# Replacements in a nanobody against a putative transcriptional regulator

The target was a putative transcriptional regulator from Desulfuromonadales.

Target sequence: MARTRDFDDFLNEWLKDPENAATFLNAMIEEEKRIFFLPALRQVAKAWGGLSLLADLSDISKSTMYRALSKQGNPDFRQITSMLDSMGFRLTVEPVATTR

Starting nanobody, numbered sequentially: QVQLVESGGGLVQPGGSLRLSCAASGSISSLVSMGWYRQAPGKQRELVAHIIDDVVRGYADSVKGRFTISRDNAKNTVYLQMNSLKPEDTAVYYCNELKWTVTDDGLDFESDENSWGQGTQVTVSS

Predicted complex (target, then binder):
């Protein structure tokens, strides 16, 4: 539908800002939303030039990258951190004292 | 099943303001994208603004800086604050949700064609 394409266009432009991309990915870390984290990462990669570019920037082959971020993908922790590092993101751990 | 009811439309002069409301029944997931759309006479329905999880907000270029979308989860309500209204903003305004699905390309977003309500008329004229 044209309306869905309009939303994709807005999201892709908004995600080009690294602060916005981080906000988007962090929103998917919550337990109820975690199943969307990998698809969200794929969406950010799409906005930043595609999976081929991300594969070139990380130590991951293009075919492995495509499968890791597919609907059926299950990338390991090293693959996730390598992807995030290549995008300029850092994964951190915080104690849960007061969750908001 | 979510039911959406638009309200807050009316007749205003150019430069005026209106606040539209979109009340939802049932639970709204944090990944449900809510959108405001408008349809002027003789034109196709167009996306005006959208919100995800109360922090992700996007706007059409024609309304950027003038319209603000917001969400009150306690009331299951999404708002569209419209300032500096122009005659070209005249339209019936609709809200709808965009369902998120996981695909091989990432996230896909589909409107529910059976969820469109009656809308609320906004008329901007001198």
């Amino acid at each position: 539908m044209a309306r869905t394409r309009d939303f994709d266009d807005f999201l892709n432009e908004w995600l080009k800002d690294p602060e916005n991309a981080a906000t988007f990915l962090n929103a998917m870390i919550e337990e109820e939303k975690r199943i969307f984290f990998l698809p969200a990462l794929r969406q950010v990669a799409k906005a930043w030039g595609g999976l081929s570019l991300l594969a070139d920037l990380s130590d991951i082959s293009k075919s492995t990258m495509y499968r890791a971020l597919s609907k059926q993908g299950n990338p390991d922790f090293r693959q996730i951190t390598s992807m995030l590092d290549s995008m300029g993101f850092r994964l951190t751990v915080e104690p849960v004292a007061t969750t908001r | 099943q979510v039911q959406l009811v638009e309200s807050g439309g009316g007749l205003v002069q150019p430069g005026g303001s209106l606040r539209l409301s979109c009340a939802a029944s049932g639970s709204i997931s944090s990944l449900v994208s809510m959108g405001w759309y408008r349809q002027a006479p003789g034109k196709q329905r167009e996306l005006v603004a959208h919100i995800i999880d109360d922090v992700v907000r996007g706007y059409a270029d024609s309304v950027k800086g003038r319209f603000t979308i917001s969400r009150d989860n306690a009331k299951n309500t999404v708002y569209l604050q419209m300032n500096s209204l122009k005659p070209e903003d005249t339209a019936v305004y609709y809200c709808n949700e965009l369902k998120w699905t996981v695909t091989d390309d990432g996230l896909d977003f589909e409107s529910d064609e059976n969820s469109w309500g009656q809308g609320t008329q906004v008329t901007v004229s001198s």

Every structure and every effect on binding described here came from computation, not experiment.

## Design 1: I52->Y and Y59->K

The CDR2 replacements I52->Y and Y59->K left predicted binding basically unchanged. Neither this design nor the starting nanobody could be placed reliably on the target, so no contacts could be compared. The starting nanobody remained the running best.

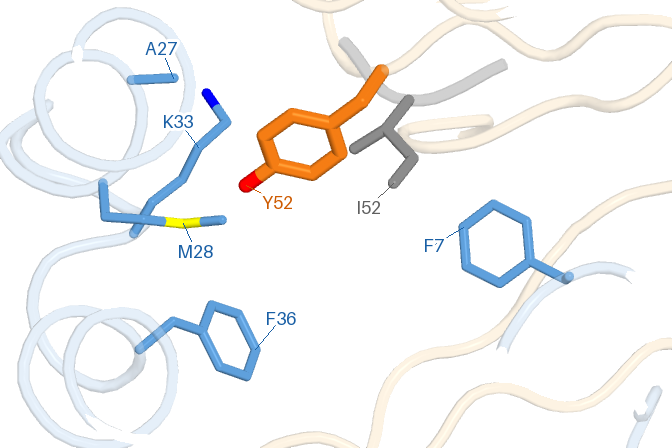
I52->Y, with the old side chain gray, the new one orange, and target F7, A27, M28, K33 and F36 blue. The close-ups each come from a single predicted structure, whose polar contacts are dashed; only those that persist from model to model count as bonds in the text.

## Design 2: V102->M

V102->M, in CDR3, was favorable for predicted binding and became the running best. A credible pose emerged, with the methionine against target P39, R42 and K71. Its longer, flexible side chain probably reached surface that valine could not.

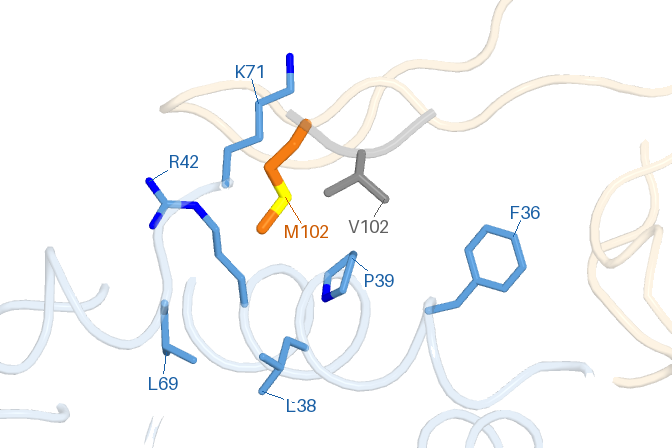
V102->M among target F36, P39, R42 and K71.

## Design 3: D104->G and E110->D

For D104->G with E110->D, both in CDR3, the computed result was a gain over the running best, and both were kept. Glycine retained the backbone hydrogen bond to target R42. Binder D110 grazed target A2, whereas glutamate had lacked a lasting contact. These small differences hardly explained the gain.

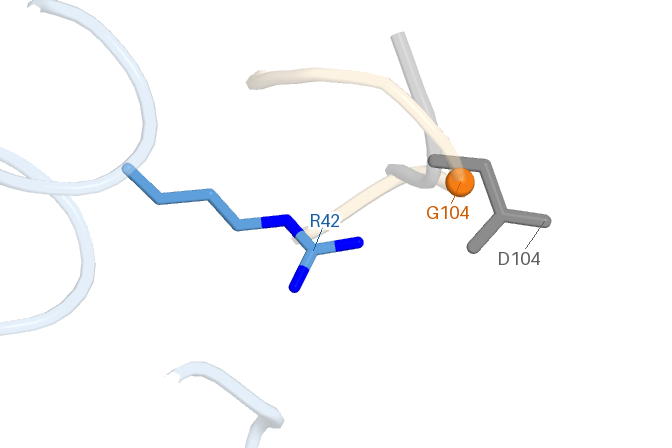
D104->G beside target R42.

## Design 4: G58->L, W100->F and D110->Y

G58->L, W100->F and D110->Y were together predicted to enhance affinity over the running best, and were carried forward. In CDR2, glycine had only brushed target F7 and F10; leucine nestled against F10, L11 and W14, plausibly covering exposed hydrophobic surface. In CDR3, phenylalanine kept tryptophan's contacts with target M28 and F36, gave up F24, P39 and A40, and added K33. Binder position 110 went from grazing target A2 to resting on M1.

The pose also shifted. Binder V32 lost its contacts, while binder S30, L31 and L47 engaged target E32, K33 and F7, respectively. No single replacement could be credited.

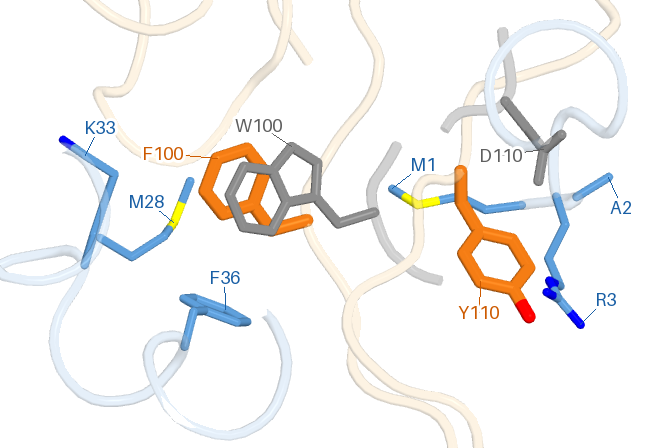
W100->F and D110->Y near target M1, M28, K33 and F36, with the old binder laid onto the new pose.

## Design 5: H50->F, I52->L and V56->Y

Relative to the running best, H50->F, I52->L and V56->Y made a far poorer predicted binder. In CDR2, H50 had contacted target F7, I52 target F24 and M28, and V56 target W14 and T23. Afterward, no reliable pose remained, perhaps because larger or reshaped side chains did not fit.

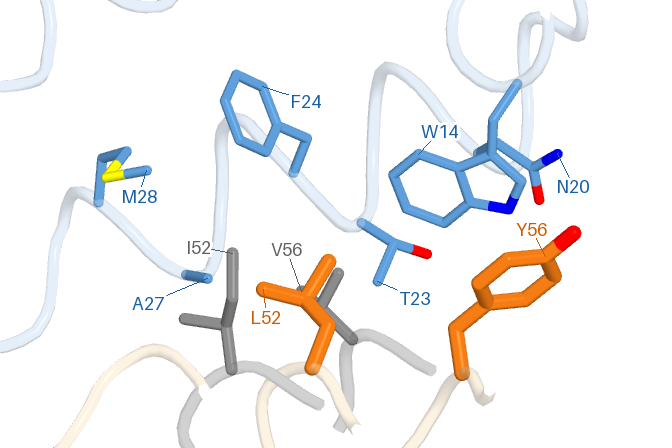
V56->Y and I52->L near target W14, T23, F24 and M28.

## Design 6: V55->T and L58->M

V55->T and L58->M pushed predicted binding upward, giving a new running best. In CDR2, threonine skimmed target T23 and A27, as valine had. Methionine kept target F10 and W14 and exchanged L11 for F7, suggesting that a flexible chain suited this aromatic cluster. Elsewhere, binder D105 gained a backbone hydrogen bond to target R42, and binder I52 left target M28.

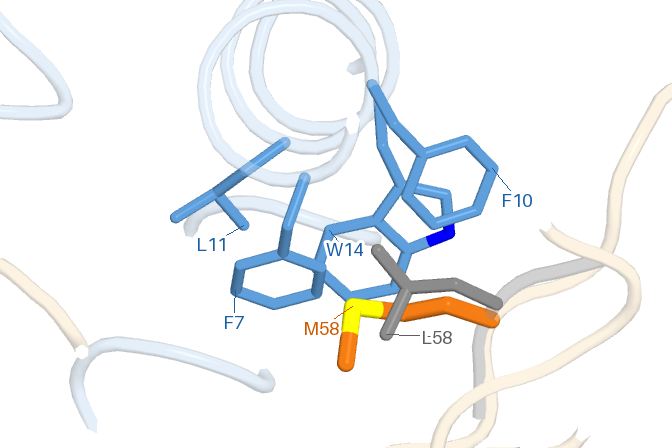
L58->M among target F7, F10, L11 and W14.

## Design 7: S30->R, L98->F and D108->H

S30->R, L98->F and D108->H were together about neutral for predicted binding and were not kept. In CDR1, arginine traded serine's hydrogen bond to target E32 for salt bridges with E30 and E32, but approached the target's positive K33. In CDR3, histidine turned a like-charge encounter with target D8 into a hydrogen bond, while phenylalanine lost leucine's packing against target F7. Gains and losses may have canceled.

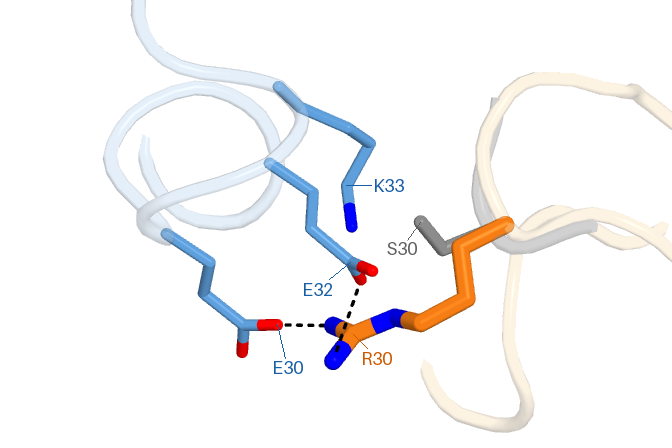
S30->R near target E30, E32 and K33.

## Design 8: S30->R and Y59->I

For S30->R with Y59->I, computed binding was roughly level with the running best, which stood. Arginine formed a salt bridge with target E32 and a backbone hydrogen bond to target K33, whose like charge possibly offset the benefit. Isoleucine, like tyrosine, scarcely reached target F10.

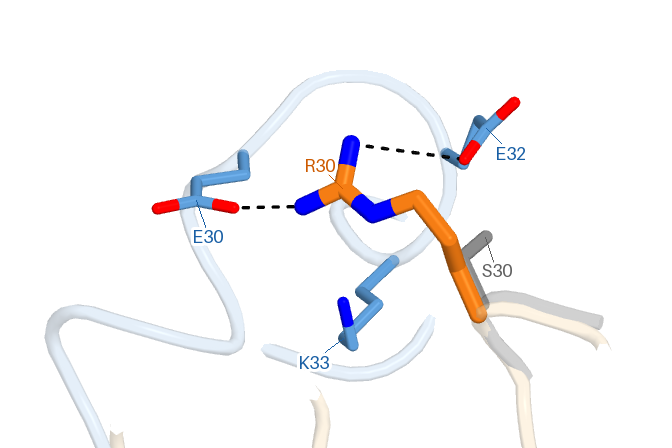
S30->R beside target E30, E32 and K33.

## Design 9: L31->P, L107->F and E113->V

L31->P, L107->F and E113->V were predicted to reduce affinity sharply compared with the running best. Proline lost leucine's contact with target E32, and neighboring binder S30 lost its hydrogen bond, suggesting a distorted CDR1. In CDR3, phenylalanine retained target F24, F36, P39 and A40 and added a backbone hydrogen bond to Q43. Valine lost glutamate's faint contact with target M1.

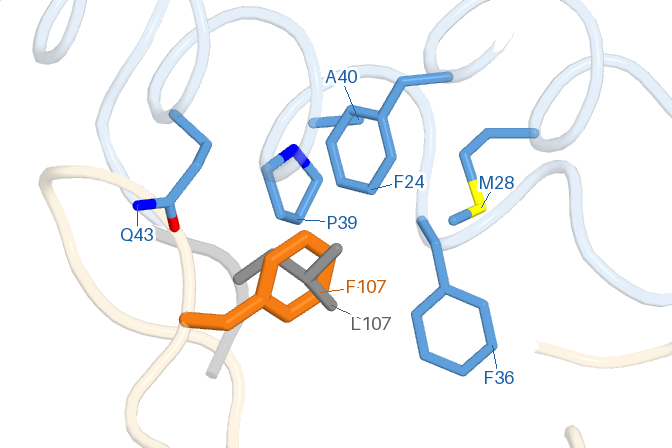
L107->F among target F24, F36, P39, A40 and Q43.

## Design 10: S30->N

Relative to the running best, S30->N made an essentially equivalent predicted binder and was not adopted. Asparagine preserved the hydrogen bond to target E32 and added packing there. Different polar side chains apparently served this position equally well.

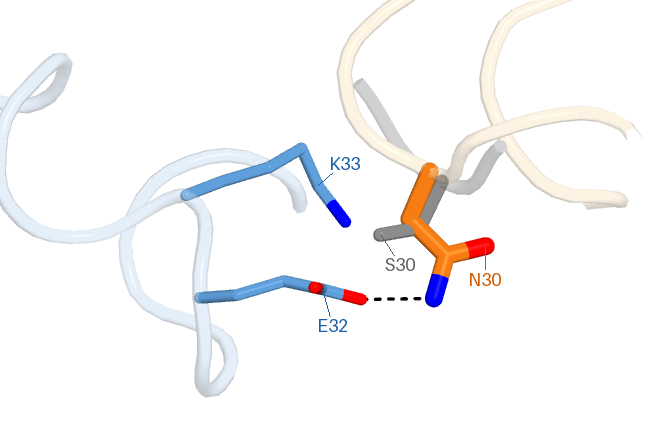
S30->N beside target E32 and K33.

## Design 11: H50->M

H50->M pushed predicted binding steeply downward. Methionine lay against target F7 as histidine had, so that contact did not explain the loss. However, binder S30 lost its hydrogen bond to target E32, and binder L31 left target E32 and K33. Histidine's flat, polar ring may have helped seat the whole nanobody.

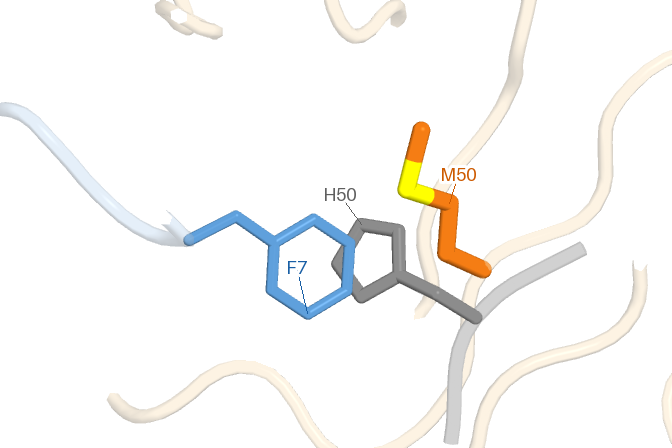
H50->M beside target F7.

## Design 12: Y59->W and F100->Y

Y59->W with F100->Y was unfavorable for predicted binding. Tryptophan remained peripheral, brushing target F10 and now W14. Tyrosine kept target M28 and F36 but lost K33; its hydroxyl was possibly unwelcome in this largely nonpolar site.

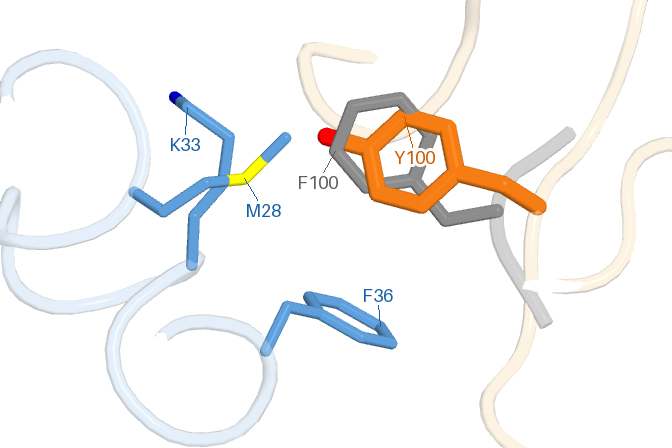
F100->Y among target M28, K33 and F36.

## Design 13: M58->I and L107->F

For M58->I with L107->F, the computed result was a loss relative to the running best. Branched isoleucine no longer reached target F7. Phenylalanine exchanged target A40 for M28, while binder I52 lost target F24. Either change in shape could have loosened the fit.

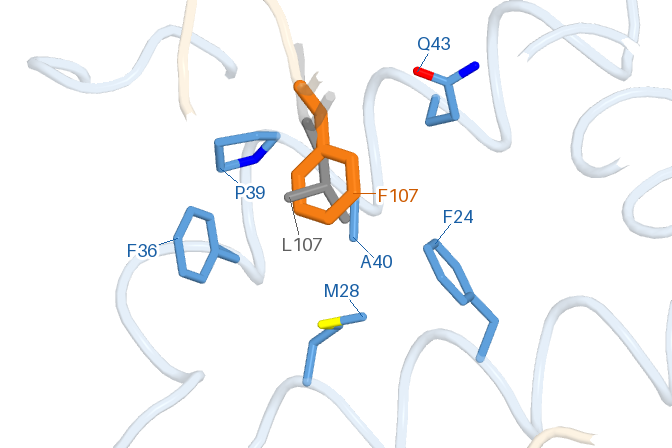
L107->F near target F24, M28, F36, P39 and A40.

## Design 14: D53->S, M58->L and F100->Y

Compared with the running best, D53->S, M58->L and F100->Y were predicted to reduce affinity greatly. Serine removed a CDR2 salt bridge to target K33, and tyrosine lost the packing against that same lysine. Leucine exchanged target F7 for L11. The weakened hold on target K33 was a plausible cause, though not an isolated one.

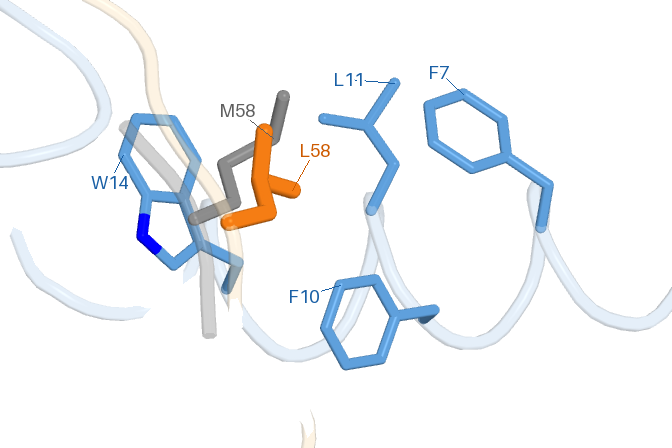
M58->L among target F7, F10, L11 and W14.

## Design 15: V56->A, F100->L and D108->N

V56->A, F100->L and D108->N made a poorer predicted binder than the running best. Alanine hardly reached target W14 and T23, where valine had packed. Leucine kept phenylalanine's partners but lacked its ring. Asparagine removed the like charge near target D8, apparently too little to compensate.

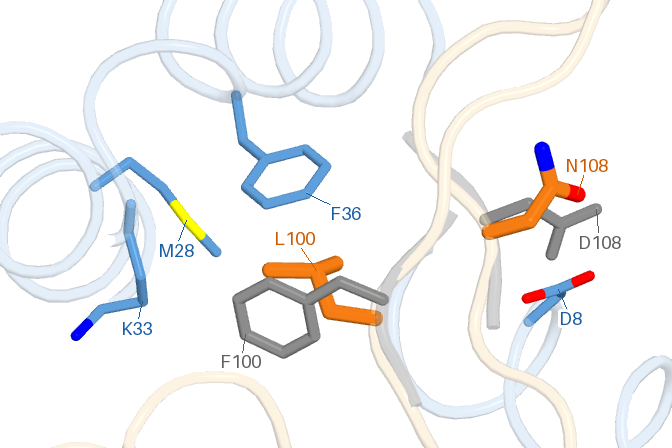
F100->L and D108->N near target D8, M28, K33 and F36.

## Design 16: G106->K

G106->K, in CDR3, moved predicted binding basically nowhere and was not kept. Glycine had skimmed target P39 and R42; lysine sat near the similarly charged target K46. Binder D105 traded its backbone hydrogen bond to target R42 for contacts with target K71, perhaps an even exchange.

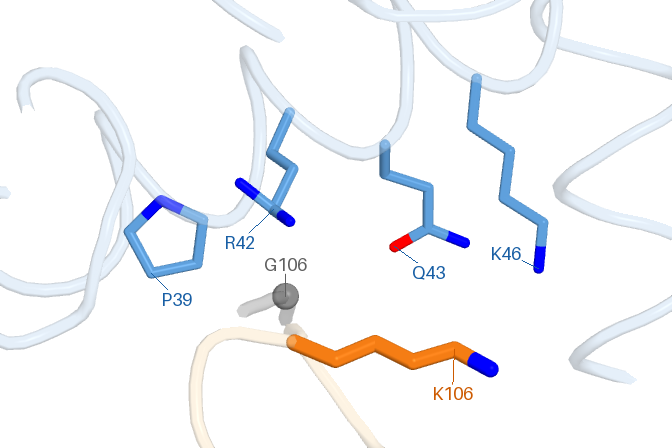
G106->K near target P39, R42, Q43 and K46.

## Design 17: S33->K and F100->W

S33->K with F100->W was strongly unfavorable for predicted binding. The new CDR1 lysine lost serine's light contact with target F7 and found no lasting partner. Tryptophan kept target M28 and F36 but lost target K33, and binder I52 left target F24. An unpaired charge, an oversized ring or both may have been responsible.

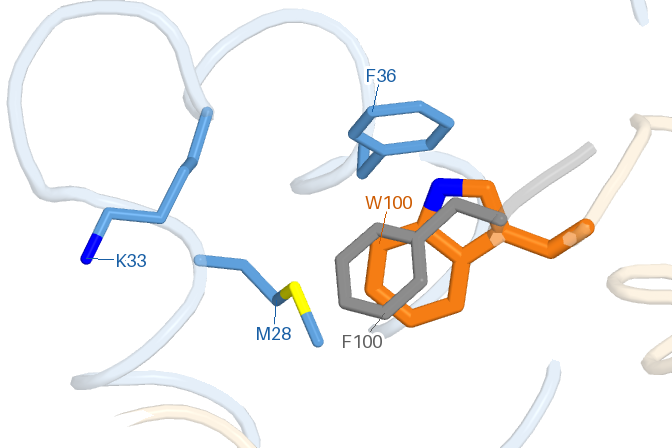
F100->W among target M28, K33 and F36.

## What the predictions favored

Design 6 was the overall best, with a confidently modeled interface and far better predicted binding than the start. It carried V55->T, G58->M, W100->F, V102->M, D104->G and E110->Y.

Final sequence: QVQLVESGGGLVQPGGSLRLSCAASGSISSLVSMGWYRQAPGKQRELVAHIIDDTVRMYADSVKGRFTISRDNAKNTVYLQMNSLKPEDTAVYYCNELKFTMTGDGLDFYSDENSWGQGTQVTVSS

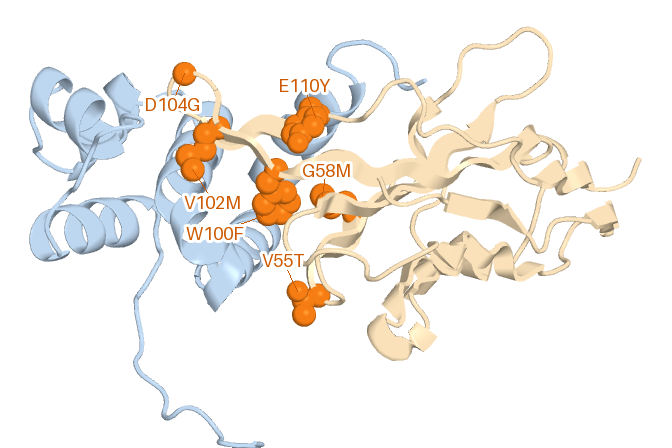
The final complex, with the target pale blue, the binder pale orange, and side chains differing from the start as orange spheres.

The predictions favored well-fitted hydrophobic side chains on the target's helices. Binder L47, H50, V56, M58, L98 and F109 covered the patch around target F7, F10 and W14. Binder L31, I52, F100, M102 and L107 covered the patch around target F24, M28, F36 and P39. Single replacements supported a long, flexible methionine at 102 and histidine at 50. Support for methionine at 58, phenylalanine at 100 and leucine at 107 came only from combined replacements.

The favored design also paired binder D53 and D105 with target K33 and R42, respectively, and a polar residue at binder position 30 with target E32. Adding positive charge at binder position 30 or 106 brought no predicted benefit. The predictions argued against methionine at binder position 50 and, less directly, against proline at 31, lysine at 33, loss of the acid at 53, and resizing the side chains at 56, 100 or 107.